The target is a glycoside hydrolase family 95-like protein from an unclassified Caulobacter, possibly just one domain of it.

Target sequence: MTEMILQSRNDQIYLLPALPSAWPSGHVTGLRARGAVGVDVSWTRGKLESAVLTAAADGRHHVRYGASAIDLDVKKGQRVRLTARDGVLRRA

Starting binder, an 89-residue minibinder: LPYLSLDIEMYPGASVVPNMPLEDLDLEKILKEQIEIIKAFYKYAKEEGQDFKVNIEVKDAKDPKKYEKKLKKLKKEAEKVVKELKKLQ

Folding the sequences together gives this model.
Amino acid sequence: MTEMILQSRNDQIYLLPALPSAWPSGHVTGLRARGAVGVDVSWTRGKLESAVLTAAADGRHHVRYGASAIDLDVKKGQRVRLTARDGVLRRA
Amino acid sequence: LPYLSLDIEMYPGASVVPNMPLEDLDLEKILKEQIEIIKAFYKYAKEEGQDFKVNIEVKDAKDPKKYEKKLKKLKKEAEKVVKELKKLQ
């Protein structure tokens, strides 16, 4: 997997952990994270714009973006949208 | 403003689509960087045993001919890289 955009290990999901400076904007769809979670990410100006997590199973996930983190308890079929303002993850 | 859009399909249903503003500064360096990033994505996509596809476009250009030669070169290099990597399977 391209760890530049998404890294998943243990119960941790890292968004944009090493986004190339050559890619100031863009999106990714259809990525998979451990624990049966689909992940879509969009970014602009080198920063997270939004992420959508789609759960295929119940689970708890620790989502990180830079120094910010949010804990999510999800149920099968649930979609969770995250945004970032000033580098801070928030559930939308 | 014109931008370069890559559609890198790592496996069916999974695409990375970076969009890069085109500036008049050092286009050759930018093109070389994209090729190296494409190689890195192919290396990881190969672990999934899937088709890897790359499509490259210039969008929103008022004068697309300005970029035509360099875009054609980038497409050819990307196709060559993907073709060579597939032979190693």
């Amino acid at each position: 997997m391209t760890e530049m955009i998404l890294q998943s290990r243990n119960d941790q999901i890292y968004l944009l952990p090493a986004l190339p400076s050559a890619w100031p904007s863009g999106h990714v769809t259809g990525l998979r994270a451990r624990g049966a979670v689909g992940v879509d990410v969009s970014w602009t100006r080198g920063k997270l714009e939004s992420a959508v997590l789609t759960a295929a199973a119940d689970g708890r996930h620790h989502v990180r973006y830079g120094a910010s983190a949010i804990d999510l308890d999800v149920k099968k079929g649930q979609r969770v949208r995250l945004t970032a303002r000033d580098g801070v993850l928030r559930r939308a | 403003l014109p931008y370069l859009s890559l559609d890198i399909e790592m496996y069916p249903g999974a695409s990375v689509v970076p969009n890069m503003p085109l500036e008049d500064l050092d286009l050759e360096k930018i093109l070389k960087e994209q090729i190296e990033i494409i190689k890195a994505f192919y290396k990881y996509a190969k672990e999934e045993g899937q088709d890897f596809k790359v499509n490259i476009e210039v969008k929103d250009a008022k004068d697309p001919k300005k970029y035509e030669k360099k875009l054609k070169k980038l497409k050819k290099e990307a196709e060559k890289v993907v073709k060579e990597l597939k032979k190693l399977q």

The site includes the target's strand from Ser25 to Thr29, the loop around Trp23 and the N-terminus. All structures and outcomes here are computed, so real binding may differ. Each variant is compared with the parent sequence, the best design up to that point.

## Positions 8 and 19

Q: Binder Ile8 rests on target Trp23, and binder Asn19 pairs backbones with target Ser25. What's the likely effect of I8Q/N19G?

A: Likely a large loss in binding, with no reliable pose. A polar group beside tryptophan and a more flexible strand could each contribute.

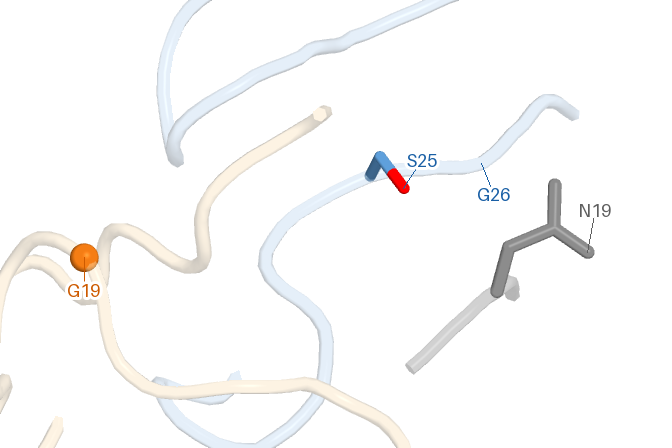
N19G laid onto the parent's pose near target Ser25 and Gly26, with the old side chain gray, the new orange and target residues blue. These views use one predicted model apiece and draw its polar contacts as dashes; some don't hold up in repeat predictions, and the text doesn't count them.

## Position 18

Q: Pro18, in the binder's second strand, touches target Trp23. How does P18I alter the interaction?

A: The predicted interaction is greatly enhanced, and this becomes the parent sequence. Isoleucine reaches both Trp23 and Trp43 of the target. It probably fills this hydrophobic space better, and it suits a strand better than proline.

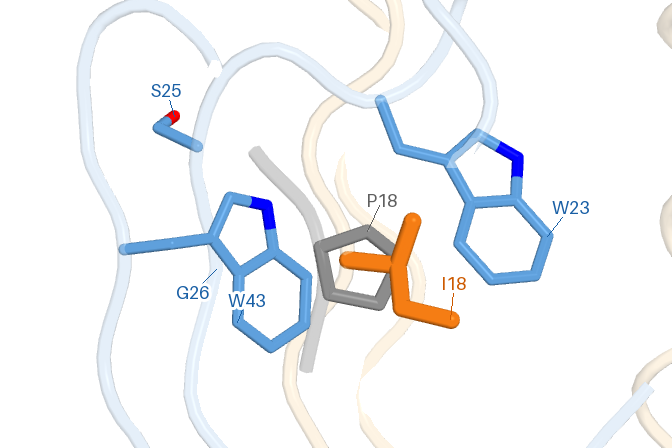
P18I with target Trp23 and Trp43.

## Positions 11, 41 and 48

Q: Binder Tyr11 hydrogen-bonds to target Arg32, binder Glu48 forms a salt bridge with it, and binder Phe41 touches target Thr2. Briefly: Y11H/F41I/E48L and binding?

A: Predicted binding is badly impaired, and no convincing complex emerges. Disturbing the arginine's partners or shrinking the phenylalanine could be responsible.

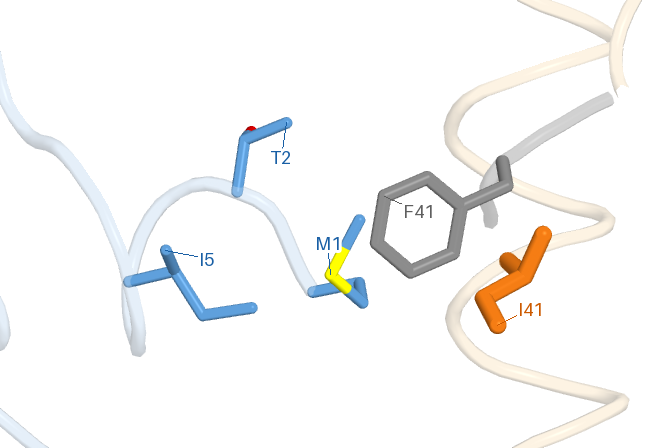
F41I with target Met1, Thr2 and Ile5.

## Positions 16 and 88

Q: Binder Val16 meets target Val28, while binder Leu88 has no lasting target contact. Can I order V16G/L88Q without worrying about losing binding?

A: No, binding likely drops sharply. Glycine only grazes target His27 and Val28, and the glutamine makes no stable contact. These contacts do not establish which change is responsible.

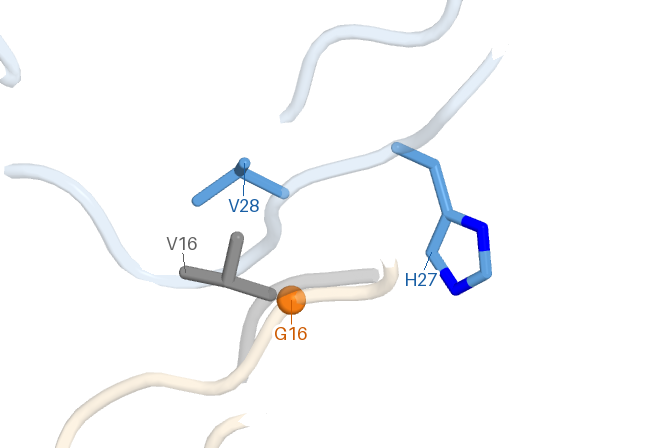
V16G with target His27 and Val28.

## Positions 13, 37 and 40

Q: Binder Gly13 skims target Thr29 and Gly30. On the binder's first helix, Ile37 and Ala40 touch target Met1, and Ile37 also meets target Trp23. What's the likely effect of G13N/I37L/A40W?

A: Likely a large loss. The new tryptophan spreads across target Glu3 to Leu6 and Leu31, while binder Phe41 leaves target Thr2. Its bulk may displace the helix despite the added contacts.

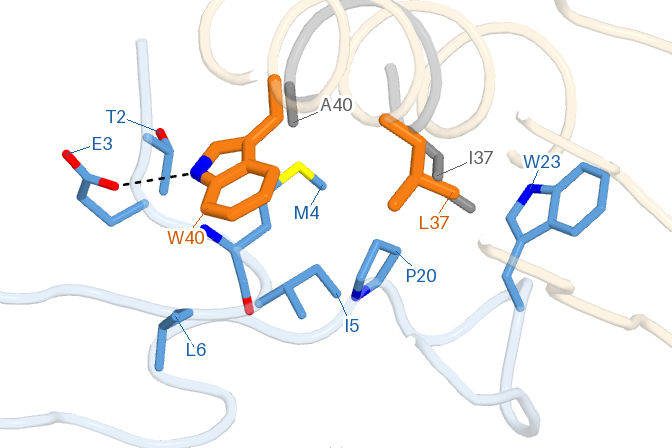
A40W/I37L near target Thr2 to Leu6 and Trp23, with the old binder laid onto the new pose.

## Positions 14 and 15

Q: Binder Ala14 lies against target Gly30, and binder Ser15 pairs backbones with target Thr29. How does A14D/S15E alter the interaction?

A: The modelled interaction is diminished. The glutamate keeps the pairing and hydrogen-bonds to target His27, but the aspartate shifts to target Thr29. Charge may fit poorly in the alanine's snug position.

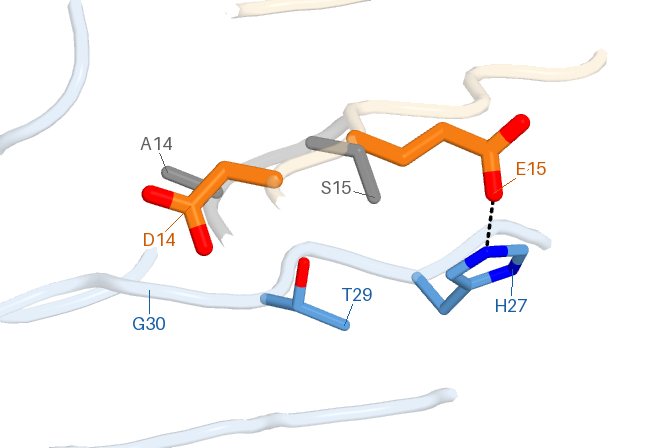
A14D/S15E with target His27, Thr29 and Gly30.

## Positions 16 and 20

Q: Binder Val16 touches target Val28, and binder Met20 touches target Trp23. Briefly: V16G/M20A and binding?

A: Predicted binding improves, giving a new parent sequence. Alanine still meets target Trp23, and binder Leu4 and Leu6 now join it, perhaps using room the methionine vacates. Glycine again makes little contact, so its earlier poor result evidently depends on the accompanying changes.

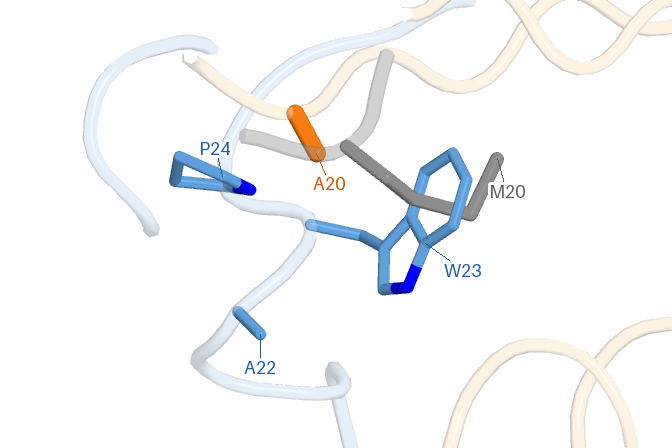
M20A with target Ala22, Trp23 and Pro24.

## Positions 18, 48 and 79

Q: Binder Ile18 contacts target Trp23 and Trp43, binder Glu48 brushes target Arg32, and binder Glu79 has no lasting contact. Can I order I18F/E48Q/E79D without risking binding?

A: Yes, binding is expected to improve, and all three changes carry forward. Phenylalanine keeps both tryptophans and adds target Ile5 and Pro20. Fuller occupation of this pocket is the likeliest reason, though the change is not tested alone.

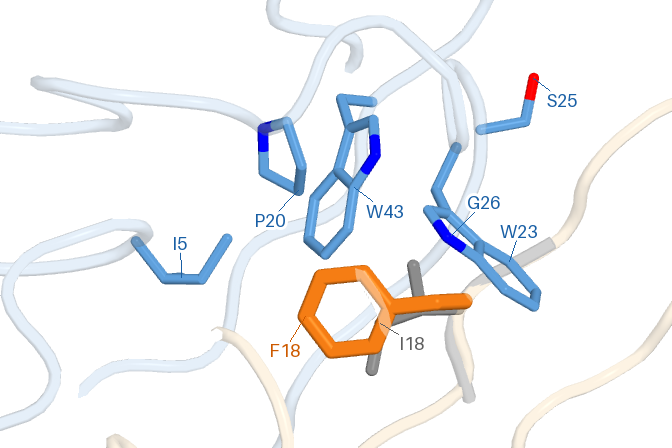
I18F with target Ile5, Pro20, Trp23 and Trp43.

## Positions 17 and 47

Q: Binder Val17 pairs with and leans on target His27, while binder Glu47 hydrogen-bonds to the backbone of target Met1. What's the likely effect of V17L/E47M?

A: Likely a loss. Leucine preserves the valine's contacts, but methionine loses the hydrogen bond. That loss, or leucine's weaker preference for strands, may explain it.

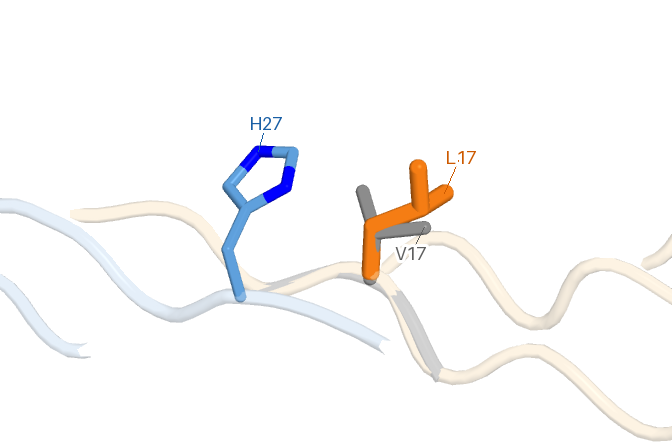
V17L with target His27.

## Positions 14, 36 and 41

Q: Binder Ala14 meets target Gly30, binder Glu36 grazes target Met4, and binder Phe41 sits among target Thr2, Ile5 and Val28. How does A14L/E36T/F41Y alter the interaction?

A: The predicted interaction is greatly diminished. Leucine adds target Leu31, but tyrosine trades the phenylalanine's partners for target Met1. Its hydroxyl may be unwelcome there, or the leucine may crowd the strand.

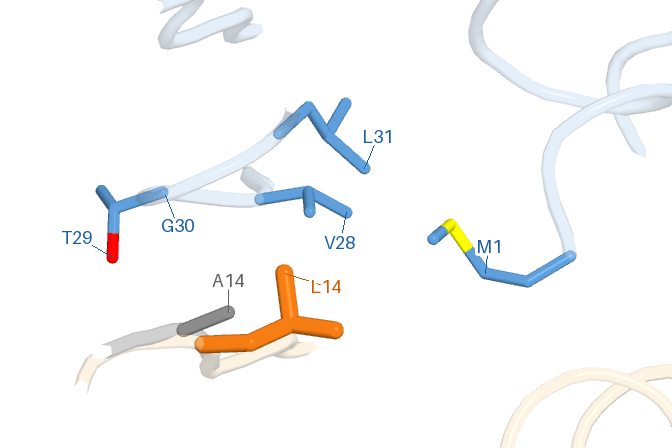
A14L with target Val28 to Leu31.

## Position 15

Q: Binder Ser15 hydrogen-bonds to target Thr29 through both backbone and side chain. Briefly: S15Q and binding?

A: No real effect is predicted, so the parent sequence stays. Only the backbone pairing survives, suggesting that the side-chain bond is dispensable.

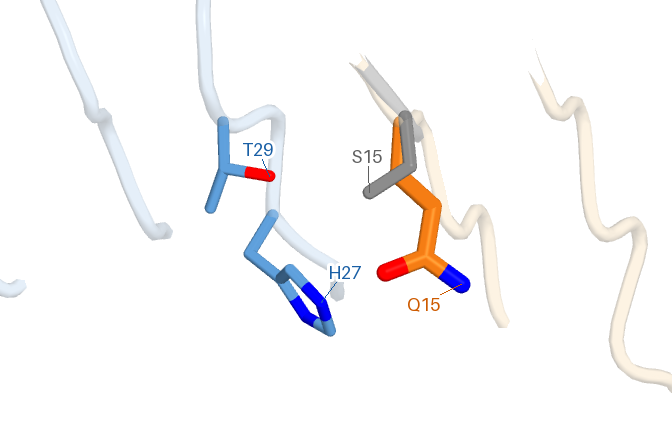
S15Q with target His27 and Thr29.

## Position 18

Q: Binder Phe18 nestles among target Ile5, Pro20, Trp23 and Trp43. Can I order F18N without worrying about losing binding?

A: No, predicted binding falls steeply, and no dependable pose is found. A small polar amide is probably a poor substitute for the ring in this hydrophobic pocket.

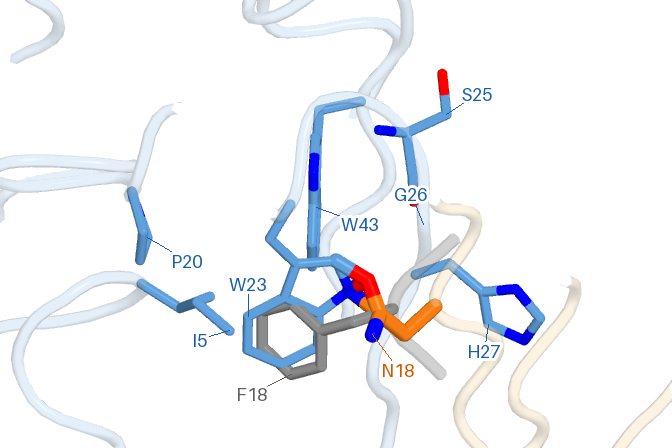
F18N with target Ile5, Pro20, Trp23 and Trp43.

## Positions 13, 18 and 33

Q: Binder Gly13 skims target Thr29 and Gly30, and binder Phe18 fills the tryptophan pocket. Binder Glu33 lies along the target's Trp23 loop, hydrogen-bonding to the backbone of Ser21 and Ala22. What's the likely effect of G13L/F18V/E33Y?

A: Likely a large loss. Valine reaches only the tryptophans, tyrosine drops the backbone bonds, and leucine adds no contact. An underfilled pocket and a looser hold on the loop may both matter.

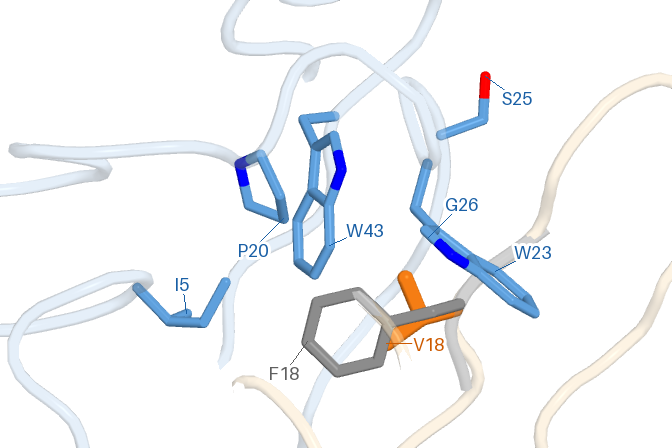
F18V with target Ile5, Pro20, Trp23 and Trp43.

## Positions 30 and 37

Q: Binder Ile30 touches target Ala22 and Trp23, and binder Ile37 touches target Met4, Pro20 and Trp23. How does I30V/I37M alter the interaction?

A: The modelled interaction is essentially unaltered, and the parent sequence stays. Valine holds on to target Trp23, and methionine keeps the isoleucine's partners. Similar hydrophobic side chains seem acceptable here.

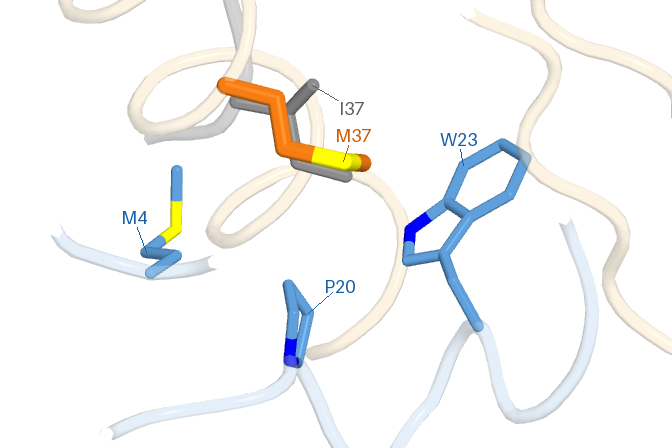
I37M with target Met4, Pro20 and Trp23.

## Position 36

Q: Binder Glu36 only brushes target Met4. Briefly: E36D and binding?

A: No appreciable effect is expected, and the change is not kept. Aspartate retains the charge and the glancing contact, so length probably matters little here.

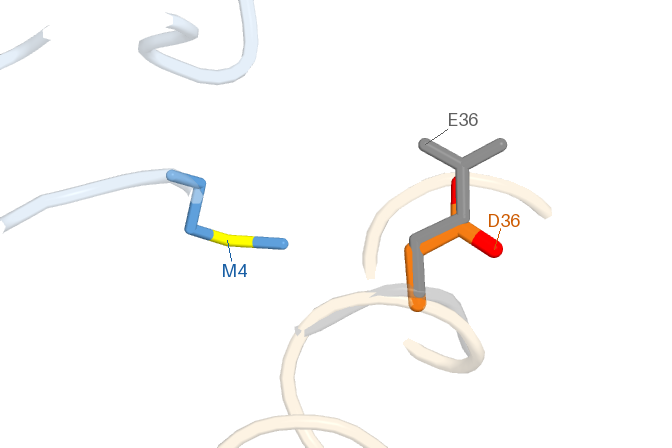
E36D with target Met4.

## Positions 15, 20 and 41

Q: Binder Ser15 pairs with target Thr29, binder Ala20 meets target Trp23, and binder Phe41 contacts target Thr2, Ile5 and Val28. Can I order S15H/A20I/F41S without risking binding?

A: No, binding likely drops sharply. Histidine keeps the pairing and isoleucine still meets the tryptophan, but serine has no stable target contact. The missing ring is a plausible cause, as is crowding at binder position 20.

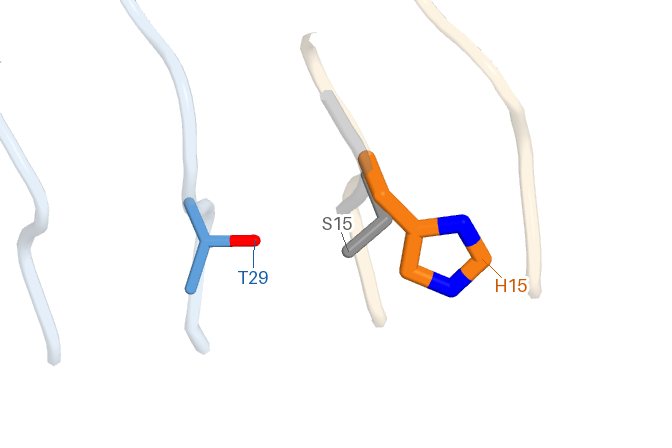
S15H with target Thr29.

## Positions 14, 33 and 37

Q: Binder Ala14 meets target Gly30, binder Glu33 hydrogen-bonds to the target's Trp23 loop, and binder Ile37 touches target Met4, Pro20 and Trp23. What's the likely effect of A14M/E33W/I37Y?

A: Likely a large loss. Methionine adds target Val28 and Leu31, and both new rings contact target Met4, Pro20 and Trp23. However, the glutamate's hydrogen bonds vanish and binder Lys29 releases the loop, suggesting that bulk cannot replace those polar links.

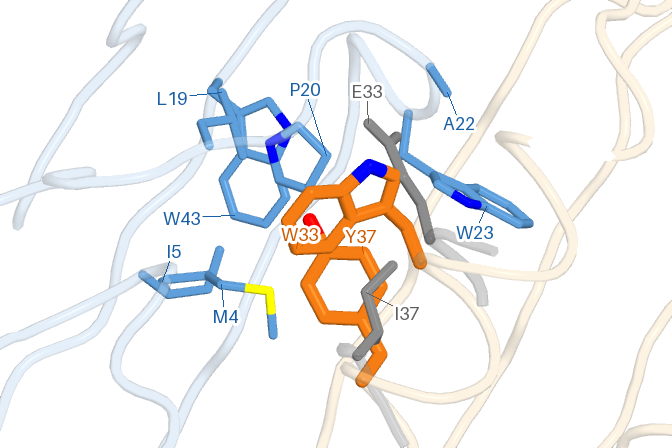
E33W/I37Y with target Met4, Pro20, Ala22 and Trp23.

## Positions 15 and 40

Q: Binder Ser15 hydrogen-bonds to target Thr29, and binder Ala40 grazes target Thr2. How does S15K/A40S alter the interaction?

A: The predicted interaction is about the same, so neither change is kept. Lysine preserves the backbone pairing, and the new serine only skims target Thr2 to Met4. Neither side chain appears to contribute much.

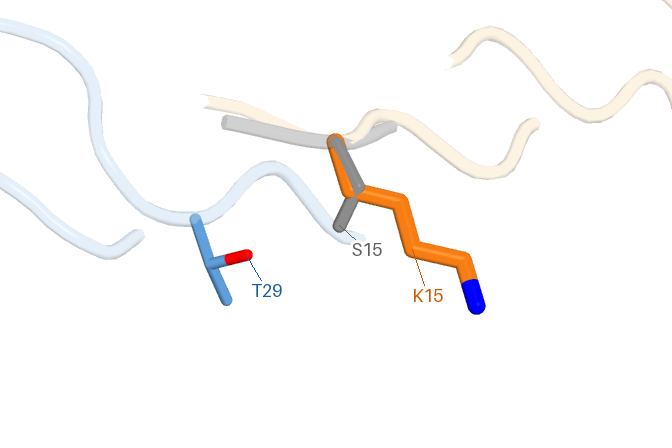
S15K with target Thr29.

## What the target wants

The best design is the I18F/E48Q/E79D variant, which carries V16G/P18F/M20A/E48Q/E79D relative to the start. It is predicted to bind far better, with a confidently modelled interface.

Final sequence: LPYLSLDIEMYPGASGVFNAPLEDLDLEKILKEQIEIIKAFYKYAKEQGQDFKVNIEVKDAKDPKKYEKKLKKLKKEADKVVKELKKLQ

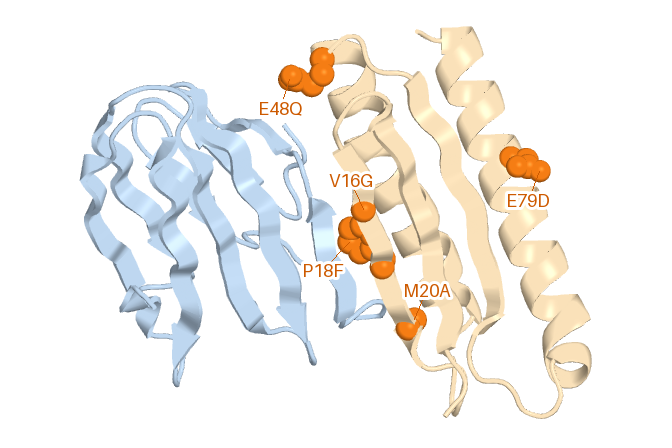
The final complex, with the target pale blue, the binder pale orange and side chains that differ from the start as orange spheres.

The predictions favor a binder strand whose positions 15, 17 and 19 pair backbones with target Thr29, His27 and Ser25. Binder position 15 tolerates glutamine or lysine. The clearest preference is for a large hydrophobic side chain at binder position 18, with phenylalanine best among those tried, against target Ile5, Pro20, Trp23 and Trp43.

Around target Trp23, the favored binder has leucines at 4 and 6, alanine at 20 and medium-sized hydrophobic residues at 30 and 37. Its Lys29 and Glu33 hydrogen-bond to the adjoining loop, while its Phe41, Tyr44 and Glu47 hold the target's N-terminus.

The predictions argue against proline or a small polar residue at binder position 18. They also discourage enlarging binder Ala14, placing aromatic rings at 33 or 40, and replacing Phe41 or Glu47, although those warnings all come from combined changes.